Nanobody variants against DOPA 4,5-dioxygenase

The target was DOPA 4,5-dioxygenase from Amanita muscaria.

Target sequence: MVPSFVVYSSWVNGRQRYIRQAFASILFYIIRDTTLSFPSHTTMSTKPETDLQTVLDSEIKEWHFHIYFHQNNAAEHQAALELRDAVLRLRQDGAFVAVPLFRVNMDPMGPHPVGSYEIWVPSETFASVFSYLCMNRGRLSILVHPLTREELRDHEIRNAWIGPSFPLNLANLPIKSDEIPLQYPSLKLGYSSTAHKMSLEERRKLGDDIEAVLRGEKEAARAPHRDA

Starting nanobody, numbered sequentially along the chain: EVQLVESGGGVVQPGRSLRLSCAASGFSMSDHNMHWVRQAPGKGLEWIGNIGRGGATDYNPSLKSLVTISRDDSTNTLYLQMNSLRAEDTAIYYCARLHSDSIGPEQLKNGKYWGKGTLVTVSS

Predicted structure:
């Protein structure tokens, strides 16, 4: 068939997923049941995950920071380049690990609606990089998103912003991939880390020690009791 | 098994147009961004462009006026239309399924799913 079709239109019926979620309007074939009785339905849980192994297995270990600038604004463009140079100088001096991509986009590219460049950051130095950018971004907006197999969700619902957000062009993103993309495995950081990991027993002991200390803090919320 | 197979290459005169195809199997193309990349003799990989899941395209600025990427998800096929071909367009042309939302040399170099390529020779 002819090109230019939107892949994420649910391809099938061209009804921007509204139709299935016009189910959300859902109205039309489930609705009659809701008028007469308690709905008997299986609601997907929205509760936060608390199984420790599951949380650890899904831990995000690599991130992208995207620095945005209005590309036709010379002052913003220059500020974005100065910020990238500062990150590079600080990496060289050992402040953190952060890897700006060589290319600076002077036009919208992929999901990015304005000029931008990408910085790859491993979890080992995420806090240092995040802190630096909070203090030094000036007026630039920064998108922060994890790197998982679910690229669309990473940009759409798992993101954070330092500064004002932009609407992203999400139709240009794949929904998911077979594997998490590794950009710099030779650094042995992030998903490629060989560092020692705490056992579940060591983590439990750390948690118990922290709870014991916090029990003396009047304003700290208490954790729920565990079963023996 | 993921496979990408390019076709449509060959010898073509300068000034002419050529359309390359890439048949994908082992996955549904409708869930992915698809890319075209080329390598001229003695040179490194050059990204041509991509087409996103929603059909929007991004192109290498230096090639933008010469190429058009399209896809047909019902036949799992990716296309590259090239116009006004010149001798410098002689290269092996690859289709690829890449992960990055930004395309730099490292992402191209580390891409996992590539076709074997199809040779295009632009010659009088």

None of these binders was made or tested; all structures and binding effects were predicted.

The first mutant, G to Y at position 54 in CDR2, was compared with the starting design, and its predicted binding was about the same. Glycine had made a backbone hydrogen bond with target A171. Tyrosine lay against target A171 and N172 and bonded to N172 through its backbone. As the pose shifted, binder R53 gained contacts while N33 lost a hydrogen bond, perhaps an even trade. The starting design remained the incumbent.

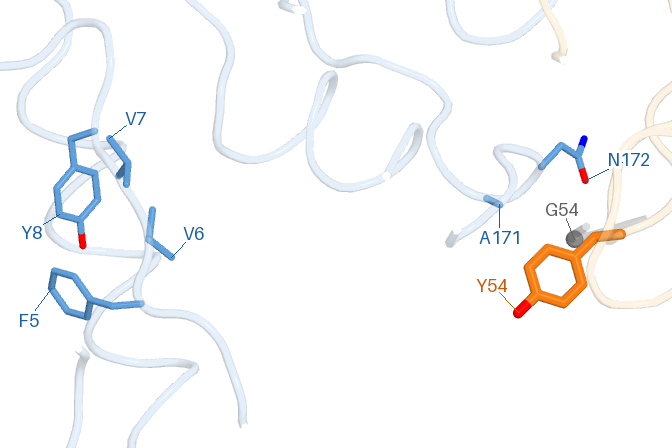
G to Y at position 54, with the old side chain gray, the new one orange, and target residues including A171 and N172 blue. The close-ups each come from a single predicted structure, whose polar contacts are dashed; a bond that most other predictions lack is treated as absent in the text.

The short version for R to D at position 53 in CDR2, with D to N at 101 and I to V at 103 in CDR3: binding was predicted to worsen. The original residues had hydrogen-bonded to target L173, H155 and R103, respectively. The mutant could not be placed reliably, and no single mutation could be blamed. All three were dropped.

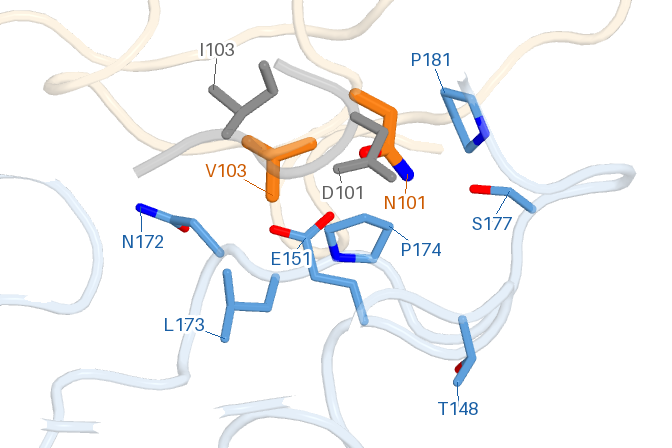
D to N at position 101 and I to V at 103, with the old binder laid onto the new pose and target residues including E151, N172 and S177.

Against the incumbent, D to N at position 58 in CDR2 was predicted to make a poorer binder. Aspartate had rested against target M109 and hydrogen-bonded to the backbone of G110. Asparagine, similar in size but neutral, gave no dependable pose, suggesting that the charge mattered. Aspartate stayed.

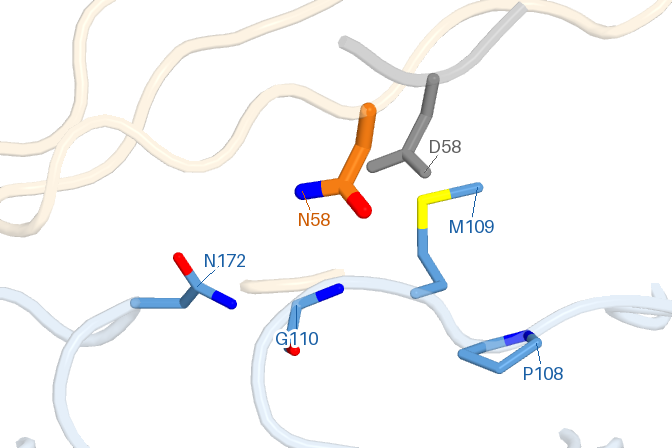
D to N at position 58, with target P108, M109, G110 and N172.

For N to Y at position 33 in CDR1, the computed outcome was positive for binding. Asparagine had touched target P174 and hydrogen-bonded to the N172 backbone. Tyrosine gave up that bond but spread across N172, L173 and P174, and a shifted pose brought binder R53 and G54 into contact with N172. A broad ring probably suited this loop better than a small amide. This mutant became the incumbent.

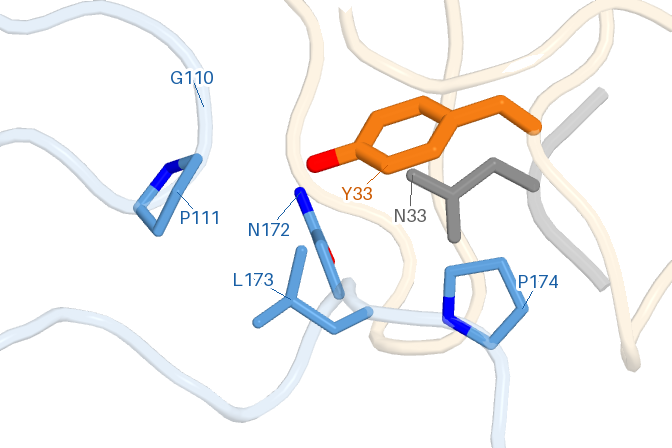
N to Y at position 33, with target residues including N172, L173 and P174.

The mutant with H to Y at position 32 in CDR1 was weighed against the incumbent, and its predicted binding was better. Histidine had only grazed target P174 and K176, whereas tyrosine settled against S177. The longer side chain may have reached a surface that histidine could not. The mutation was kept.

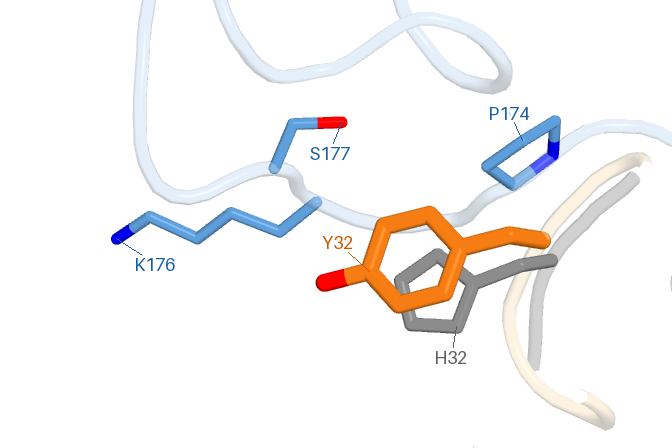
H to Y at position 32, with target P174, K176 and S177.

In brief, G to W at position 54 was expected to weaken binding. Tryptophan kept glycine's backbone hydrogen bond to target N172, bonded to A171 and leaned on both, while CDR3 gained contacts too. These gains did not explain the result, but neither aromatic residue tried here had helped. Glycine stayed.

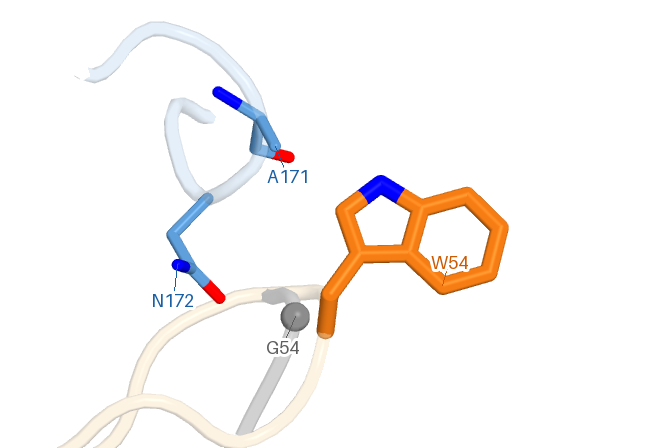
G to W at position 54, with target A171 and N172.

Relative to the incumbent, R to Y at position 53 was predicted to leave a far poorer binder. Arginine had hydrogen-bonded along the target backbone from A171 to L173 and lain against N172 and I175. With tyrosine, no trustworthy pose emerged. A rigid ring probably could not replace a long, flexible donor suited to backbone carbonyls, and arginine was retained.

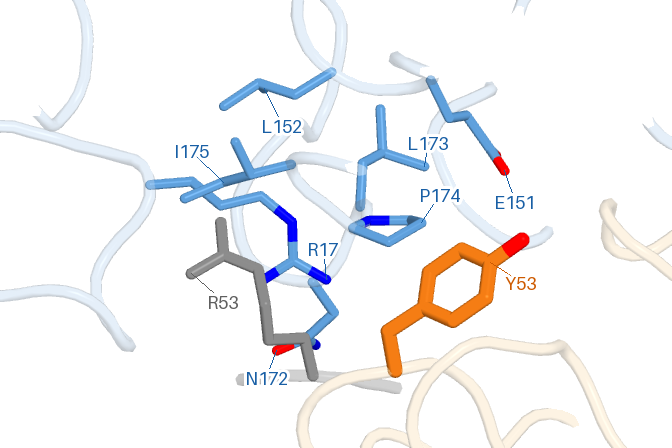
R to Y at position 53, with target residues including N172, L173 and I175.

For I to D at position 103 in CDR3, computed binding was roughly flat. Isoleucine had rested against the target's R103; aspartate formed a salt bridge with it and touched target M109 and G110. The pose shifted, adding CDR2 contacts but separating binder S100 from target E151 and binder Q107 from target Q183. Gains and losses may have cancelled, and the incumbent stood.

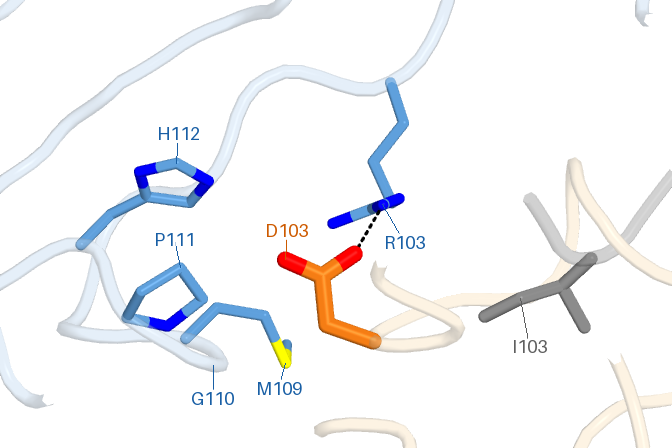
I to D at position 103, with the old binder laid onto the new pose and target residues including R103, M109 and G110.

A mutant combining A to I at position 56 in CDR2 with D to E at 101 and I to R at 103 was compared with the incumbent. Its predicted binding was better. Isoleucine kept alanine's backbone bond to target N172 and added packing there. Arginine left the target's R103 for a hydrogen bond to N105 and contact with M109.

At binder position 101, aspartate had contacted target H66, H112 and H155, near the like charges of E118 and E151. The longer glutamate met H64, H66 and H112, still near E118 but clear of E151, which may have eased repulsion. Binder S100 and Q107 also gained hydrogen bonds. All three mutations were carried forward, with their separate contributions unresolved.

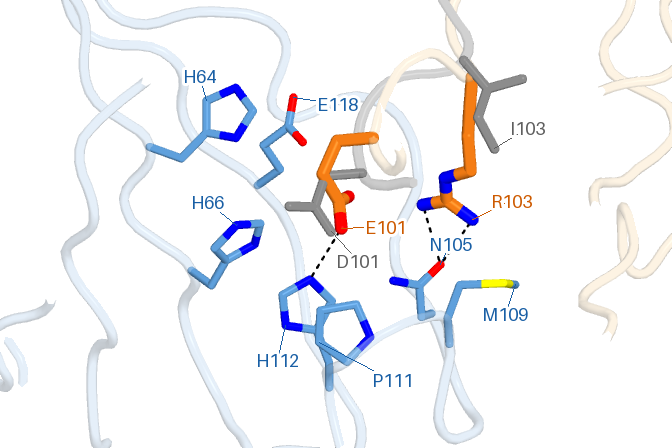
D to E at position 101 and I to R at 103, with target residues including H64, H66, N105, M109 and H112.

The short version for Q to Y at position 107 in CDR3: worse predicted binding. Glutamine had hydrogen-bonded to target E118 and Q183, while tyrosine merely brushed Q183. Binder H99 and S100 also lost contacts with target E151. The slim amide seemed to bridge polar partners that the ring could not, so glutamine stayed.

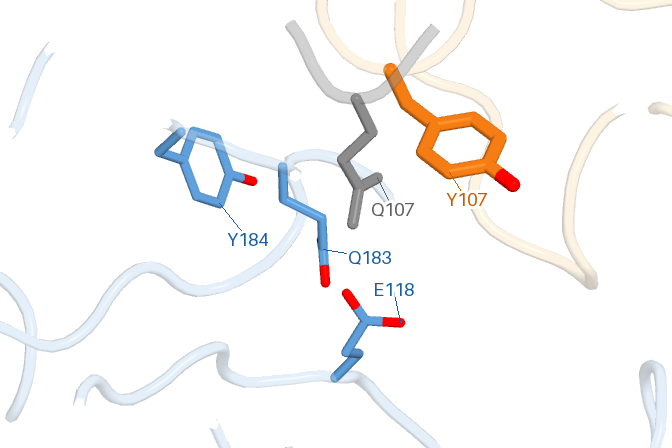
Q to Y at position 107, with target E118, Q183 and Y184.

Against the incumbent, G to S at position 104 in CDR3 was predicted to leave binding about unchanged. Glycine had made no lasting contact, and serine added a hydrogen bond to target Y184. Nearby, binder E101 and R103 each lost a hydrogen bond and found another partner, possibly leaving no net gain. Serine was not adopted.

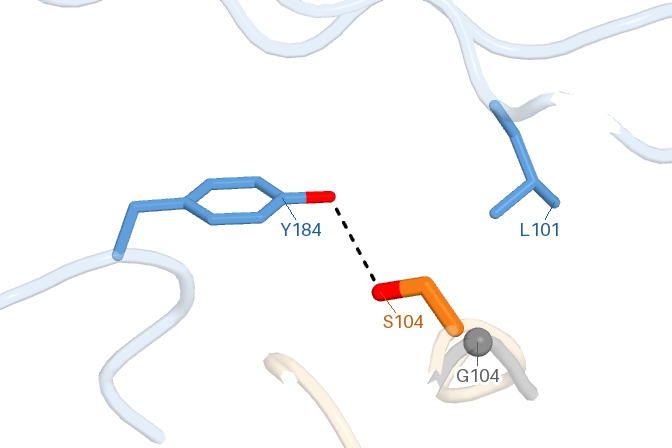
G to S at position 104, with target L101 and Y184.

For M to I at position 29 in CDR1, D to N at 58 and E to D at 101 together, the computed outcome was strongly negative for binding. Neither residue at 29 engaged the target steadily. Asparagine kept the contacts with target M109 and G110, while the shorter acid at 101 lost target H66. These modest changes hardly explained so large a drop, though asparagine at 58 had already fared worse alone. The incumbent stood.

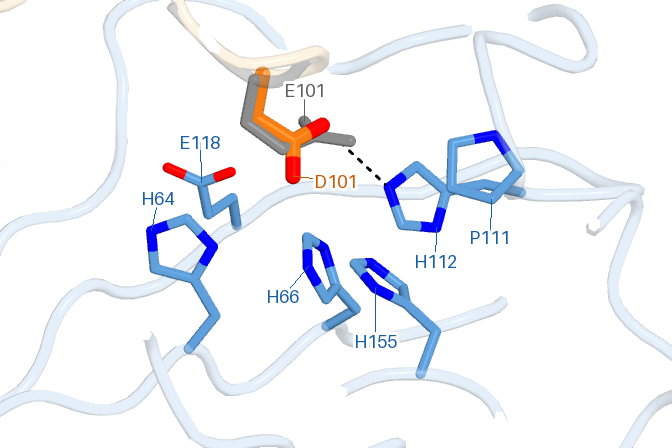
E to D at position 101, with target residues including H64, H66, H112 and E118.

The mutant with G to L at position 52 in CDR2 was set against the incumbent, and its predicted binding was far worse. Glycine had just skimmed target N172, and leucine yielded no reliable pose. There was probably too little room for a bulky side chain, so glycine remained.

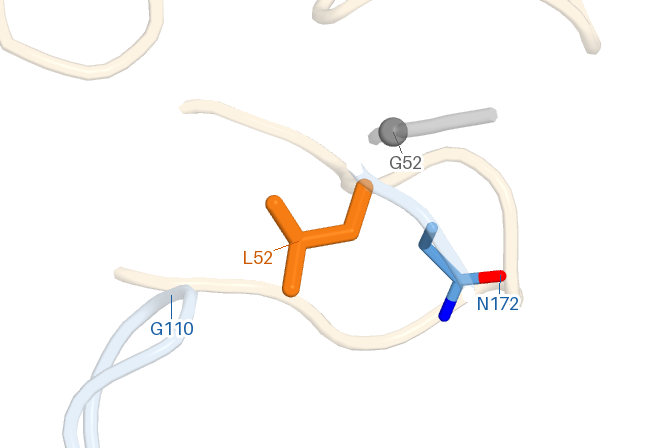
G to L at position 52, with target G110 and N172.

Put briefly, D to H at position 58 was expected to make binding much worse. Aspartate had held target M109 and the G110 backbone, but the histidine mutant's placement was uncertain. Like asparagine, histidine removed a negative charge that may have suited a backbone NH group. It was set aside.

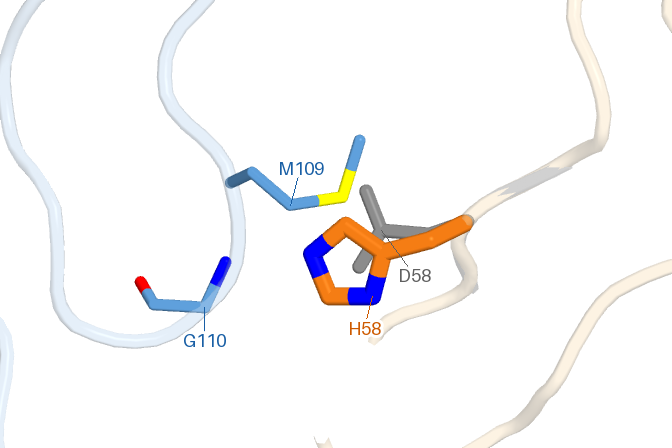
D to H at position 58, with the old binder laid onto the new pose and target M109 and G110.

Compared with the incumbent, N to A at position 110 in CDR3 was predicted to make a better binder. Asparagine had hydrogen-bonded to the backbone of target Q183 and touched P185. Alanine lost the bond but nestled against L182, Q183 and P185, and binder Y33 gained a hydrogen bond to target N172. A small nonpolar group apparently fitted this patch better, and it was kept.

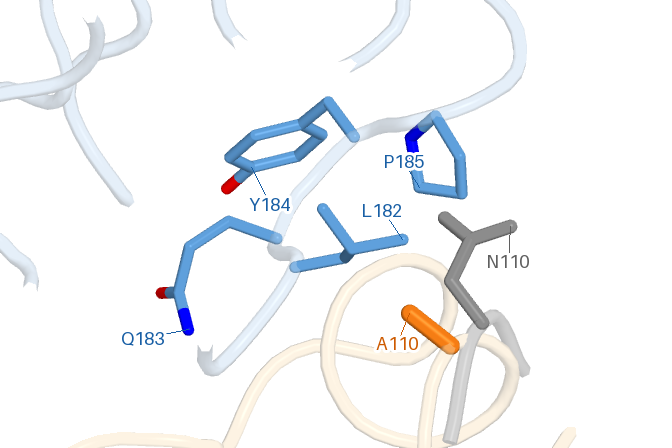
N to A at position 110, with target L182, Q183, Y184 and P185.

The best design overall carried Y32, Y33, I56, E101, R103 and A110. It was predicted to bind far better than the start, with a confidently modelled interface.

Final sequence: EVQLVESGGGVVQPGRSLRLSCAASGFSMSDYYMHWVRQAPGKGLEWIGNIGRGGITDYNPSLKSLVTISRDDSTNTLYLQMNSLRAEDTAIYYCARLHSESRGPEQLKAGKYWGKGTLVTVSS

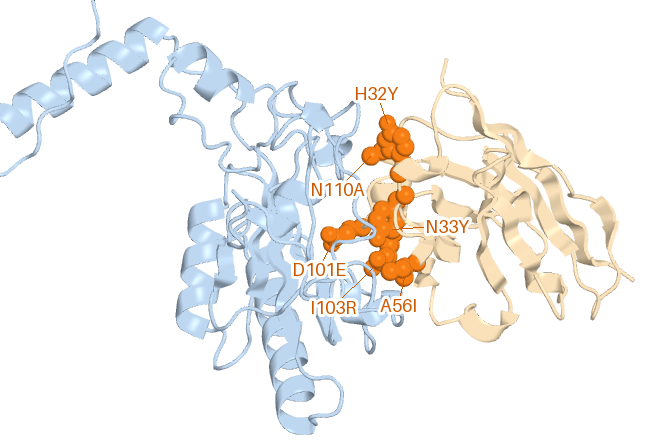
The whole final complex, with the target pale blue, the binder pale orange and side chains that differ from the start as orange spheres.

The predictions favored a binder that covered the target loop from A171 to S177, with tyrosines at binder positions 32 and 33, arginine at 53 and glycines on either side of it. They also favored aspartate at 58, facing target M109 and G110. In CDR3 they preferred glutamine at 107 to bridge target E118 and Q183, and a small nonpolar residue at 110. Glutamate at 101, among the target's histidines, was favored as part of a set with I56 and R103. Binder R97, which paired with target D178, was never varied.

The predictions argued against bulk at binder position 52, tryptophan at 54, tyrosine at 53 or 107, and removing the acid at 58. Extra contacts alone, even a new salt bridge, were no assurance of better predicted binding.